# Mutating a nanobody against a GIL1/IRKI C-terminal domain-containing protein

Target sequence: MLSAGVFDSVLRDALRVAHRFARALAEVLRSAGWDLAAAAAAAYPGVSYSKPGHCRYALLSRVCLAMFDGFDSYQFGSTADTDMLEGIDLAIRRNESLRRFIEHSDADPMELMNSSPDCEFALFCDRKYKQLIHPGIESSLFENSECGILPVMGAAGPLYELFVAMASSIWTLHRLAWAYDPAVGIFQVGRGTEYSSVYMENIVPRKGFSVSKELGKPVRPKVGFTVVPGFRLGGTVIQCRVYLDCGTKEEGIIGSL

Starting nanobody sequence: ELQLVESGGGLVQAGGSLTVSCAASGFTLQFAPTGWSRQAPGKERELVAGIRFSGRTTYADTVKGRFTISRDNAKNTLYLQMNSLKPEDTAMYYCARNDTHSLRLRAFQYWGQGTQVTVSG

A model of the two together, with the target as the first chain:
Amino acid sequence: MLSAGVFDSVLRDALRVAHRFARALAEVLRSAGWDLAAAAAAAYPGVSYSKPGHCRYALLSRVCLAMFDGFDSYQFGSTADTDMLEGIDLAIRRNESLRRFIEHSDADPMELMNSSPDCEFALFCDRKYKQLIHPGIESSLFENSECGILPVMGAAGPLYELFVAMASSIWTLHRLAWAYDPAVGIFQVGRGTEYSSVYMENIVPRKGFSVSKELGKPVRPKVGFTVVPGFRLGGTVIQCRVYLDCGTKEEGIIGSL
Amino acid sequence: ELQLVESGGGLVQAGGSLTVSCAASGFTLQFAPTGWSRQAPGKERELVAGIRFSGRTTYADTVKGRFTISRDNAKNTLYLQMNSLKPEDTAMYYCARNDTHSLRLRAFQYWGQGTQVTVSG
Repeated sequence: MLSAGVFDSVLRDALRVAHRFARALAEVLRSAGWDLAAAAAAAYPGVSYSKPGHCRYALLSRVCLAMFDGFDSYQFGSTADTDMLEGIDLAIRRNESLRRFIEHSDADPMELMNSSPDCEFALFCDRKYKQLIHPGIESSLFENSECGILPVMGAAGPLYELFVAMASSIWTLHRLAWAYDPAVGIFQVGRGTEYSSVYMENIVPRKGFSVSKELGKPVRPKVGFTVVPGFRLGGTVIQCRVYLDCGTKEEGIIGSL
Repeated sequence: ELQLVESGGGLVQAGGSLTVSCAASGFTLQFAPTGWSRQAPGKERELVAGIRFSGRTTYADTVKGRFTISRDNAKNTLYLQMNSLKPEDTAMYYCARNDTHSLRLRAFQYWGQGTQVTVSG
């Protein structure tokens, strides 16, 4: 039975892997000489970070943006098969998506990559790796000195294995999303959107602090960027997670109590 | 809060049987690989049995045919039925779960505190 709880459970597993990947990526970038604060400023200009460590939410946001790009299409952004899907019964598409979800959930992703390097999942990994690892970033991340293909793919490193694990989790999540009737919707909110607890959650944990607009301080936090997308399952909303951009957010996060 | 809590260990005579269990909270065991590992004194930890989303199982060669892993999805509980126990099965038995789809021992992220199984013979 496909419930909102099933999707939420699989999503939470995938997001834990994405968080681990982003953390590992940040360490590799730092070791390669990247100033993560400068990178975050380049990715999201004008956002004020209340703590130095919060710049890694910009990196996680970049990772999620790349990995979830195309999630709202049946082929996960692949244009190769768009025309072939025209006219196919939606129930058949849902049943196929559920079958693929089960099949992939039972597969070890690194073993699958090794045994079937031309499979759909392997091609997905290649697309997402290239999308995530911009040419400049790729040179910094993997020290593409002399080996050609292997260093570019990152096959020898723990970071690449974690990338494949994250990709597998999101690939599986996508297959599950398209097994729902209607399919699970994905959403993000743009910079400057006013905070609303209906659709979004602050990614920075807060200890019960709240600012009432009835207190005569009309400062409303605004979205700096979406870190983790949100989802719609019929009438159920899974909030996106945002980093709040506030010239006044320092008051709400650092200056509170 | 994510927890795995093992129980059911104890002292058992060689040739006997024992079932250990693992109750999970904070995540759903069904949706990612879970399994049992063990560590005998002076030895490296080894995966004993694993179970995947579909219920497909794997076993270490040393226990194949004697041990059975199972999962009760309604109770969010993992089991290991151990039959024809041998003194070399003496070990601390750990429940483990992964956020990903790998059953490789190094991929497991969450571990219980373990339950001791001692086989006298």

The target was a GIL1/IRKI C-terminal domain-containing protein from commelinids, or possibly one domain of it. All structures and outcomes here were predicted by computation, and none was measured. Numbering is sequential along each chain rather than by an antibody scheme.

The site was mostly helical. One target stretch presented Val6, Ser9, Val10, Asp13, Arg16, Val17 and Arg20. Another ran from Phe101 to Pro109 and included Asp106 and Asp108, and a third ran from Glu161 to Thr172. The binder's CDR1 met the first stretch, CDR2 met the second, and CDR3 reached all three.

Each mutant was built on and compared with the reference, the best design up to that point, which was initially the starting nanobody.

## A32N+R52D

When A32N+R52D was introduced, predicted binding declined sharply. Binder Ala32 had grazed target Asp13, while binder Arg52 had packed against target Asp106 and hydrogen-bonded to its backbone. The mutant could not be placed confidently. Repulsion between the new aspartate and Asp106 was plausible, although the mutations were not separated.

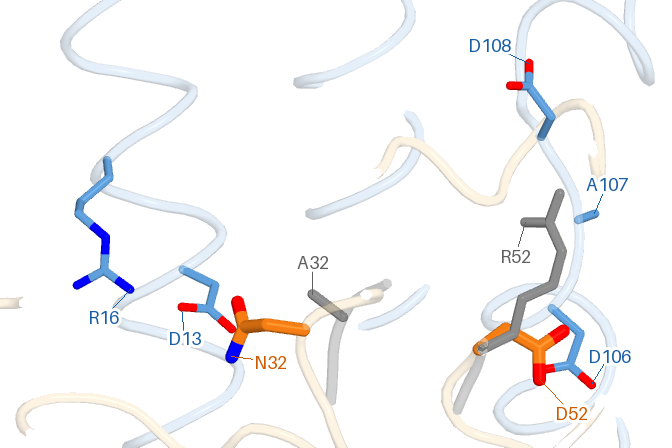
R52D and A32N are overlaid on the reference pose, with old side chains gray, new ones orange, and target residues, including Asp13 and Asp106, blue. In every panel, a dashed line is a polar contact in that particular model; the description keeps to bonds found in a majority of the models.

## T34S+F53A+H101L

The change T34S+F53A+H101L left predicted binding about the same, and the reference stayed. Binder Ala53 gave up the phenyl ring's packing against target Phe101, Ile102 and Ser105. Binder Leu101 kept histidine's contact with target Ser105 but exchanged Thr172 for His104 and Pro109. Binder position 34 made no stable contact either way.

At target Asp106, binder Arg56 gained a salt bridge and Arg52 lost its hydrogen bond. Gains may have offset losses.

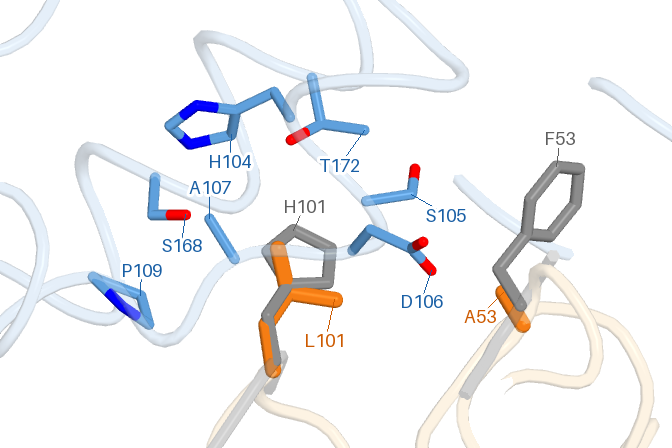
H101L and F53A are shown with target His104, Ser105, Asp106, Pro109 and Thr172.

## S54H+L103I

With S54H+L103I, the computed verdict was severe impairment. Binder Ser54 had hydrogen-bonded to target Asp106 through both backbone and side chain, whereas binder Leu103 had only brushed target Asp108. No reliable pose emerged, perhaps because histidine could not reproduce the small hydroxyl's geometry.

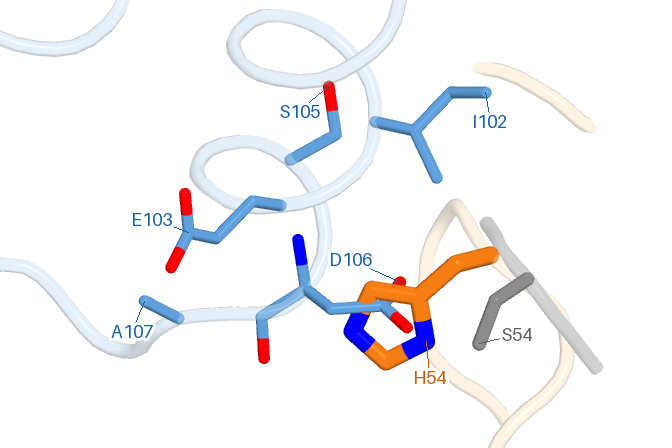
S54H is overlaid on the reference pose near target Ile102, Ser105 and Asp106.

## F53N+S54T

Following F53N+S54T, the target was predicted to be bound far less well. Binder Phe53 had covered target Phe101 and Ile102, and both replaced residues had hydrogen-bonded to target Asp106. The mutant's placement was uncertain. A polar amide facing a hydrophobic patch, or threonine's extra methyl, may have disturbed the loop.

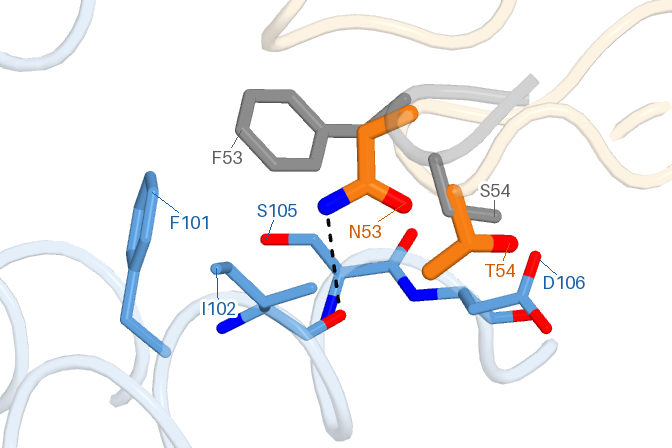
F53N and S54T are shown with target Phe101, Ile102, Ser105 and Asp106.

## R104L+Q109Y

The R104L+Q109Y mutant was predicted to be an improved binder and became the reference. Binder Leu104 only grazed target Asp108, losing arginine's salt bridge, while binder Tyr109 lay against target Arg20 as glutamine had.

Elsewhere, binder Arg106 gained a salt bridge to target Glu161. Binder Asp99 moved its packing from target Arg16 to Asp13 and Val17, and its charge no longer crowded that of Asp13. This resettling of CDR3 may have outweighed the lost bridge.

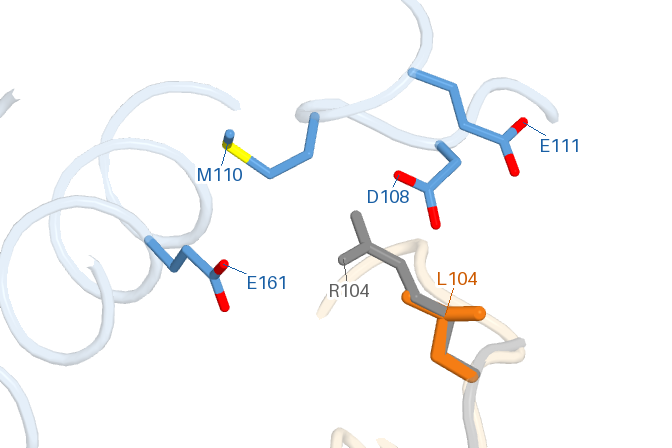
R104L is shown with target Asp108, Met110, Glu111 and Glu161.

## L104R+A107K

L104R+A107K fell far short of the reference in predicted binding. Binder Leu104 had skimmed target Asp108, and binder Ala107 had lacked a steady partner. No dependable pose was found. The old contacts did not explain this, particularly since arginine had occupied position 104 at the start.

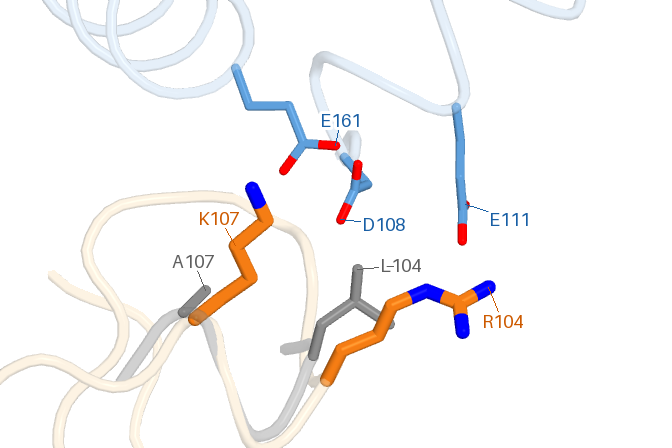
L104R and A107K are overlaid on the reference pose near target Asp108, Glu111 and Glu161.

## F53G+H101A+Y109Q

When F53G+H101A+Y109Q was introduced, modelled binding dropped steeply. Binder Gly53 and Ala101 made only glancing contacts, where the two rings had covered target Phe101, Ile102, Ser105 and Thr172. Binder Gln109 added a hydrogen bond to target Arg20.

The binder's CDR1 contacts also changed: Thr28 lost its bond to target Ser9, and Phe31 left target Ser9 and Val10 for Phe101. Binder Asp99 again approached the like charge of target Asp13. Replacing both rings with such small residues probably left too little packing.

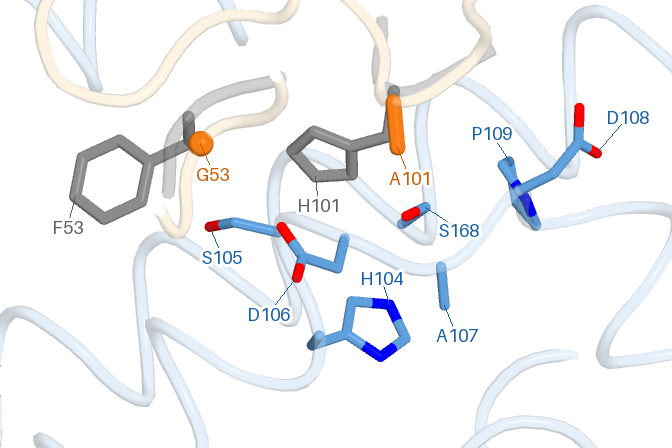
H101A and F53G are shown with target His104 through Pro109 and Ser168.

## R97K+D99Y

The change R97K+D99Y brought a large predicted decline. Binder Arg97 had formed a salt bridge with target Asp13, despite lying near Arg16, and binder Asp99 had formed one with target Arg20. The mutant had no trustworthy pose. Tyrosine's bulk and lack of charge, or lysine's shorter reach, could have broken this pairing.

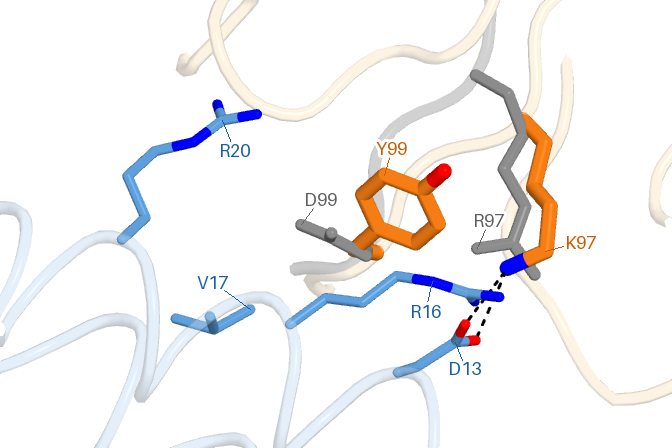
D99Y and R97K are shown with target Asp13, Arg16, Val17 and Arg20.

## D99E+H101L

With D99E+H101L, the prediction was greatly impaired binding. Binder Asp99 had paired with target Arg20, and binder His101 had rested on target Ser105 and Thr172. New contacts could not be assigned. Leu101 had been tolerated in another combination, so glutamate's extra length was a possible cause, even with the charge preserved.

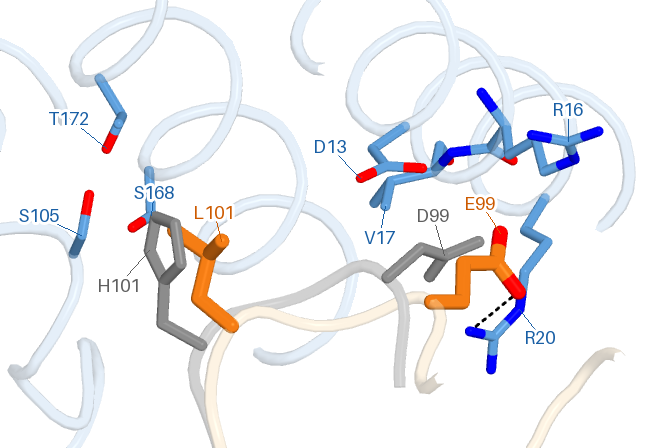
D99E and H101L are shown with target Asp13, Arg20, Ser105 and Thr172.

## D99G+L104V+R106A

Following D99G+L104V+R106A, much weaker binding was expected. The binder lost the charges that had paired Asp99 with target Arg20 and Arg106 with target Glu161, while its Leu104 had made little contact. Removing both bridges may explain why no convincing pose emerged.

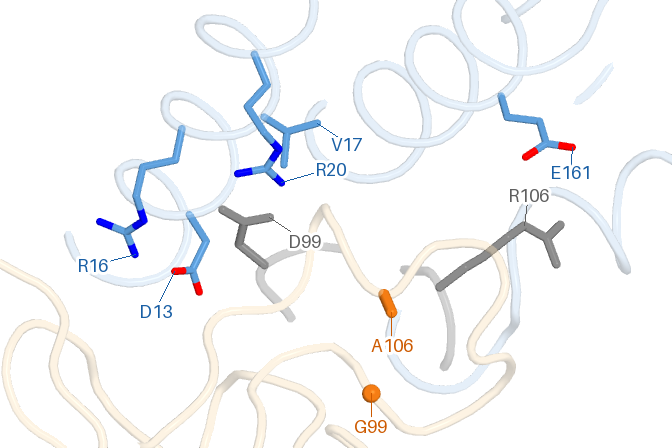
D99G and R106A are overlaid on the reference pose near target Asp13, Arg20 and Glu161.

## D99G+L103N+L104R

The D99G+L103N+L104R mutant was computed to be a far poorer binder. Both binder leucines had merely brushed target Asp108, while glycine again removed the partner of target Arg20. The pose was unresolved, possibly reflecting that loss and a more flexible CDR3.

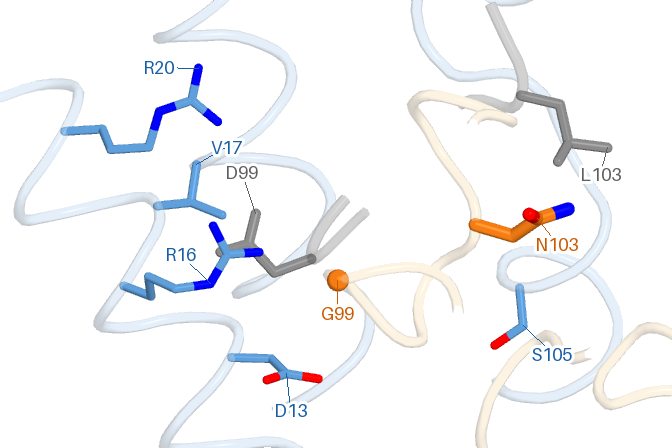
D99G and L103N are shown with target Asp13, Val17, Arg20 and Ser105.

## S54M+Y109P

S54M+Y109P underperformed the reference by a wide predicted margin. Binder Ser54 had bonded to target Asp106, and binder Tyr109 had leaned on target Arg20. The mutant could not be positioned reliably. Methionine lacks a hydroxyl and proline constrains the backbone, so either could have contributed.

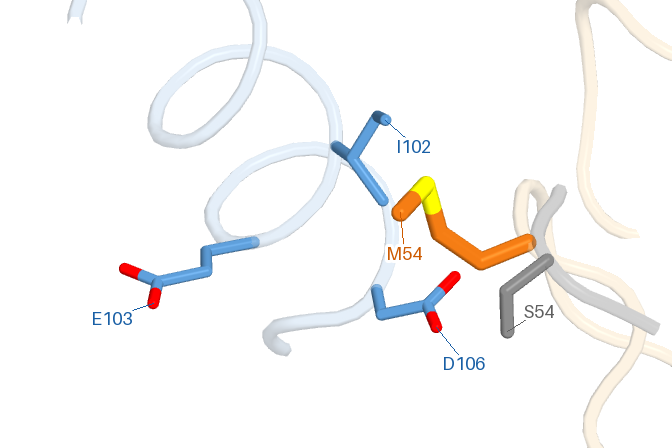
S54M is overlaid on the reference pose near target Ile102, Glu103 and Asp106.

## F31N+F53D

When F31N+F53D was introduced, predicted binding fell sharply. Binder Phe31 had covered target Val6, Ser9 and Val10, and binder Phe53 had covered target Phe101, Ile102 and Ser105. No credible pose remained. Polar replacements probably suited these largely hydrophobic patches poorly, and the aspartate may also have repelled target Asp106.

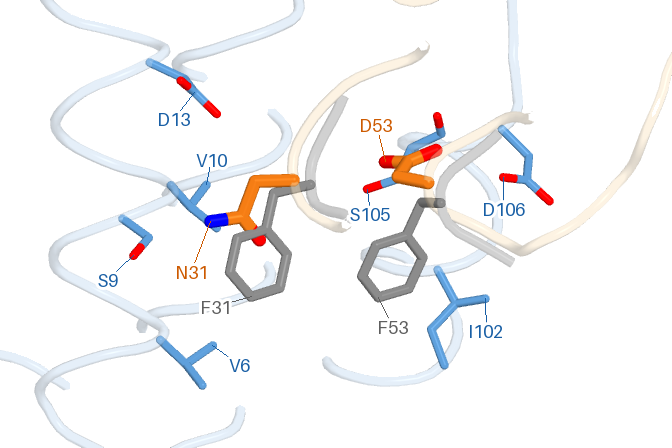
F53D and F31N are overlaid on the reference pose near target Val6, Val10, Ile102 and Asp106.

## A32R+N98S+Y109Q

The change A32R+N98S+Y109Q improved predicted binding, and this mutant became the reference. Where alanine had scarcely reached target Asp13, binder Arg32 packed against it and hydrogen-bonded to target Ser169. Binder position 98 still lacked a stable contact, and the restored Gln109 stayed against target Arg20.

Binder Arg56 gained a salt bridge to target Asp106, while binder Asp99 and Thr100 lost packing against target Asp13 and Val17, respectively. A long, positive side chain beside an acidic residue plausibly helped, but its effect was not isolated.

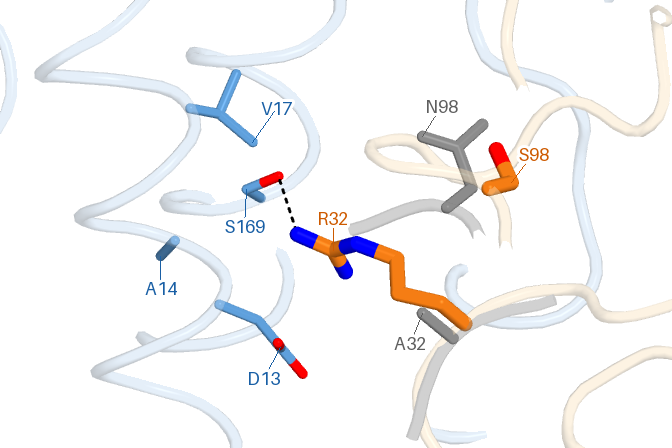
A32R and N98S are shown with target Asp13, Ala14, Val17 and Ser169.

## R52K+F53V

With R52K+F53V, the modelled verdict was a large loss of binding. Binder Arg52 had lain against target Asp106, and binder Phe53 had bonded to that residue through its backbone while covering target Phe101 and Ile102. The new pose was uncertain. Charge and hydrophobic character were both preserved, suggesting that shape mattered too.

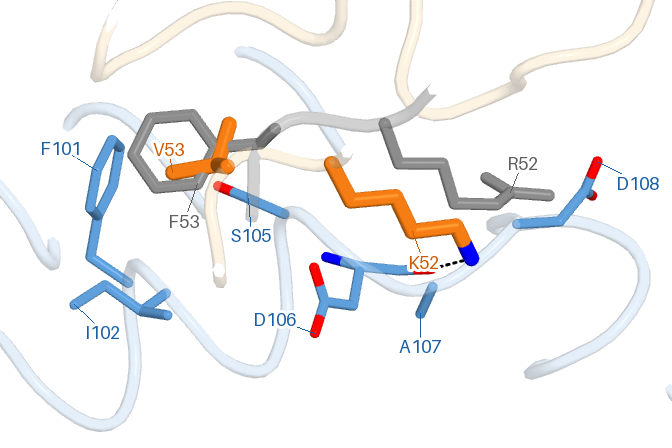
F53V and R52K are shown with target Phe101, Ile102, Ser105 and Asp106.

## R56K+A107K

Following R56K+A107K, the target was predicted to be bound better, making this the reference. Binder Lys56 only grazed target Asp106, giving up arginine's salt bridge and hydrogen bond. Binder Lys107, unlike alanine, reached target Glu161 to form a salt bridge, which may have more than compensated. A107K had fared badly alongside L104R, so its effect could not be read from that pair alone.

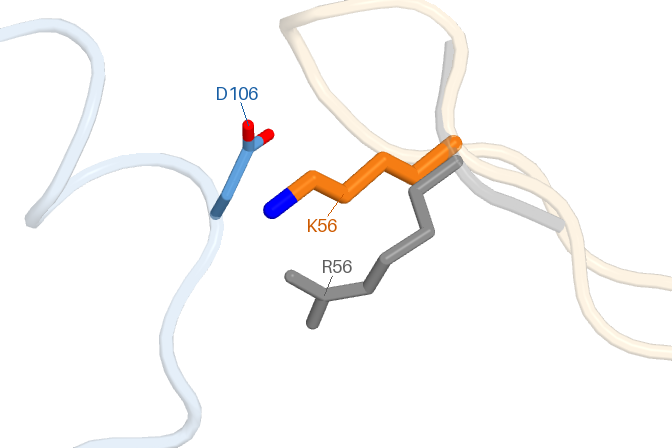
R56K is shown with target Asp106.

## F31I+R106K

The F31I+R106K mutant was predicted to be a weaker binder and was not kept. Binder Ile31 retained contact with target Val10 but lost Val6 and Ser9. Binder Lys106 lost the bridge to target Glu161, and binder Asp99 again neared the like charge of target Asp13. Both replacements may have lacked the necessary reach.

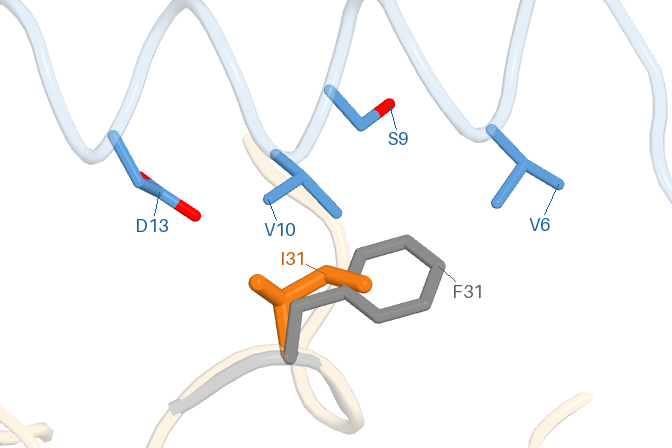
F31I is shown with target Val6, Ser9, Val10 and Asp13.

## The final design and what the target favored

The best design carried A32R+R56K+N98S+R104L+A107K. It was predicted to bind far better than the starting nanobody, with a confidently modelled interface.

Final sequence: ELQLVESGGGLVQAGGSLTVSCAASGFTLQFRPTGWSRQAPGKERELVAGIRFSGKTTYADTVKGRFTISRDNAKNTLYLQMNSLKPEDTAMYYCARSDTHSLLLRKFQYWGQGTQVTVSG

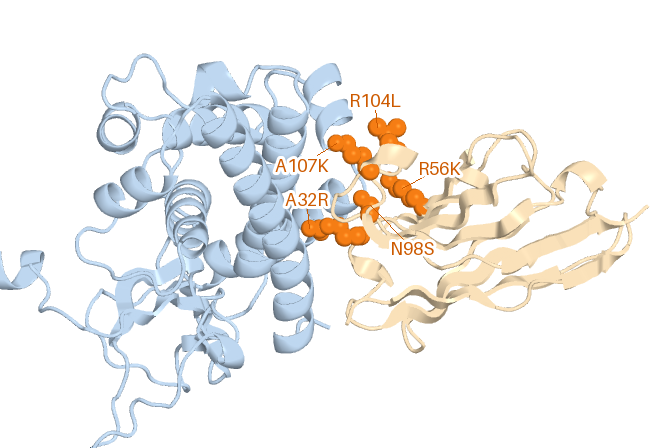
The whole final complex is shown with the target pale blue, the binder pale orange, and side chains that differ from the start as orange spheres.

The predictions favored matching this site's mixed charges locally. Binder Arg97 and Arg32 met target Asp13, binder Asp99 met target Arg20, and binder Arg106 and Lys107 met target Glu161. Not every bridge was needed, since improved mutants gave up those at binder positions 56 and 104.

They also favored aromatic cover, with binder Phe31 over target Val6 and Val10, Phe53 over target Phe101 and Ile102, and His101 against target Ser105 and Thr172, although one combination tolerated Ala53 with Leu101. Target Asp106 was served by binder Arg52 and the small hydroxyl of Ser54.

The predictions argued against replacing binder Asp99 or Arg52, enlarging Ser54, making positions 31 and 53 polar, or cutting both 53 and 101 down to minimal side chains. Even conservative swaps deserved caution. Because every mutant combined changes, these preferences for individual positions remained inferences.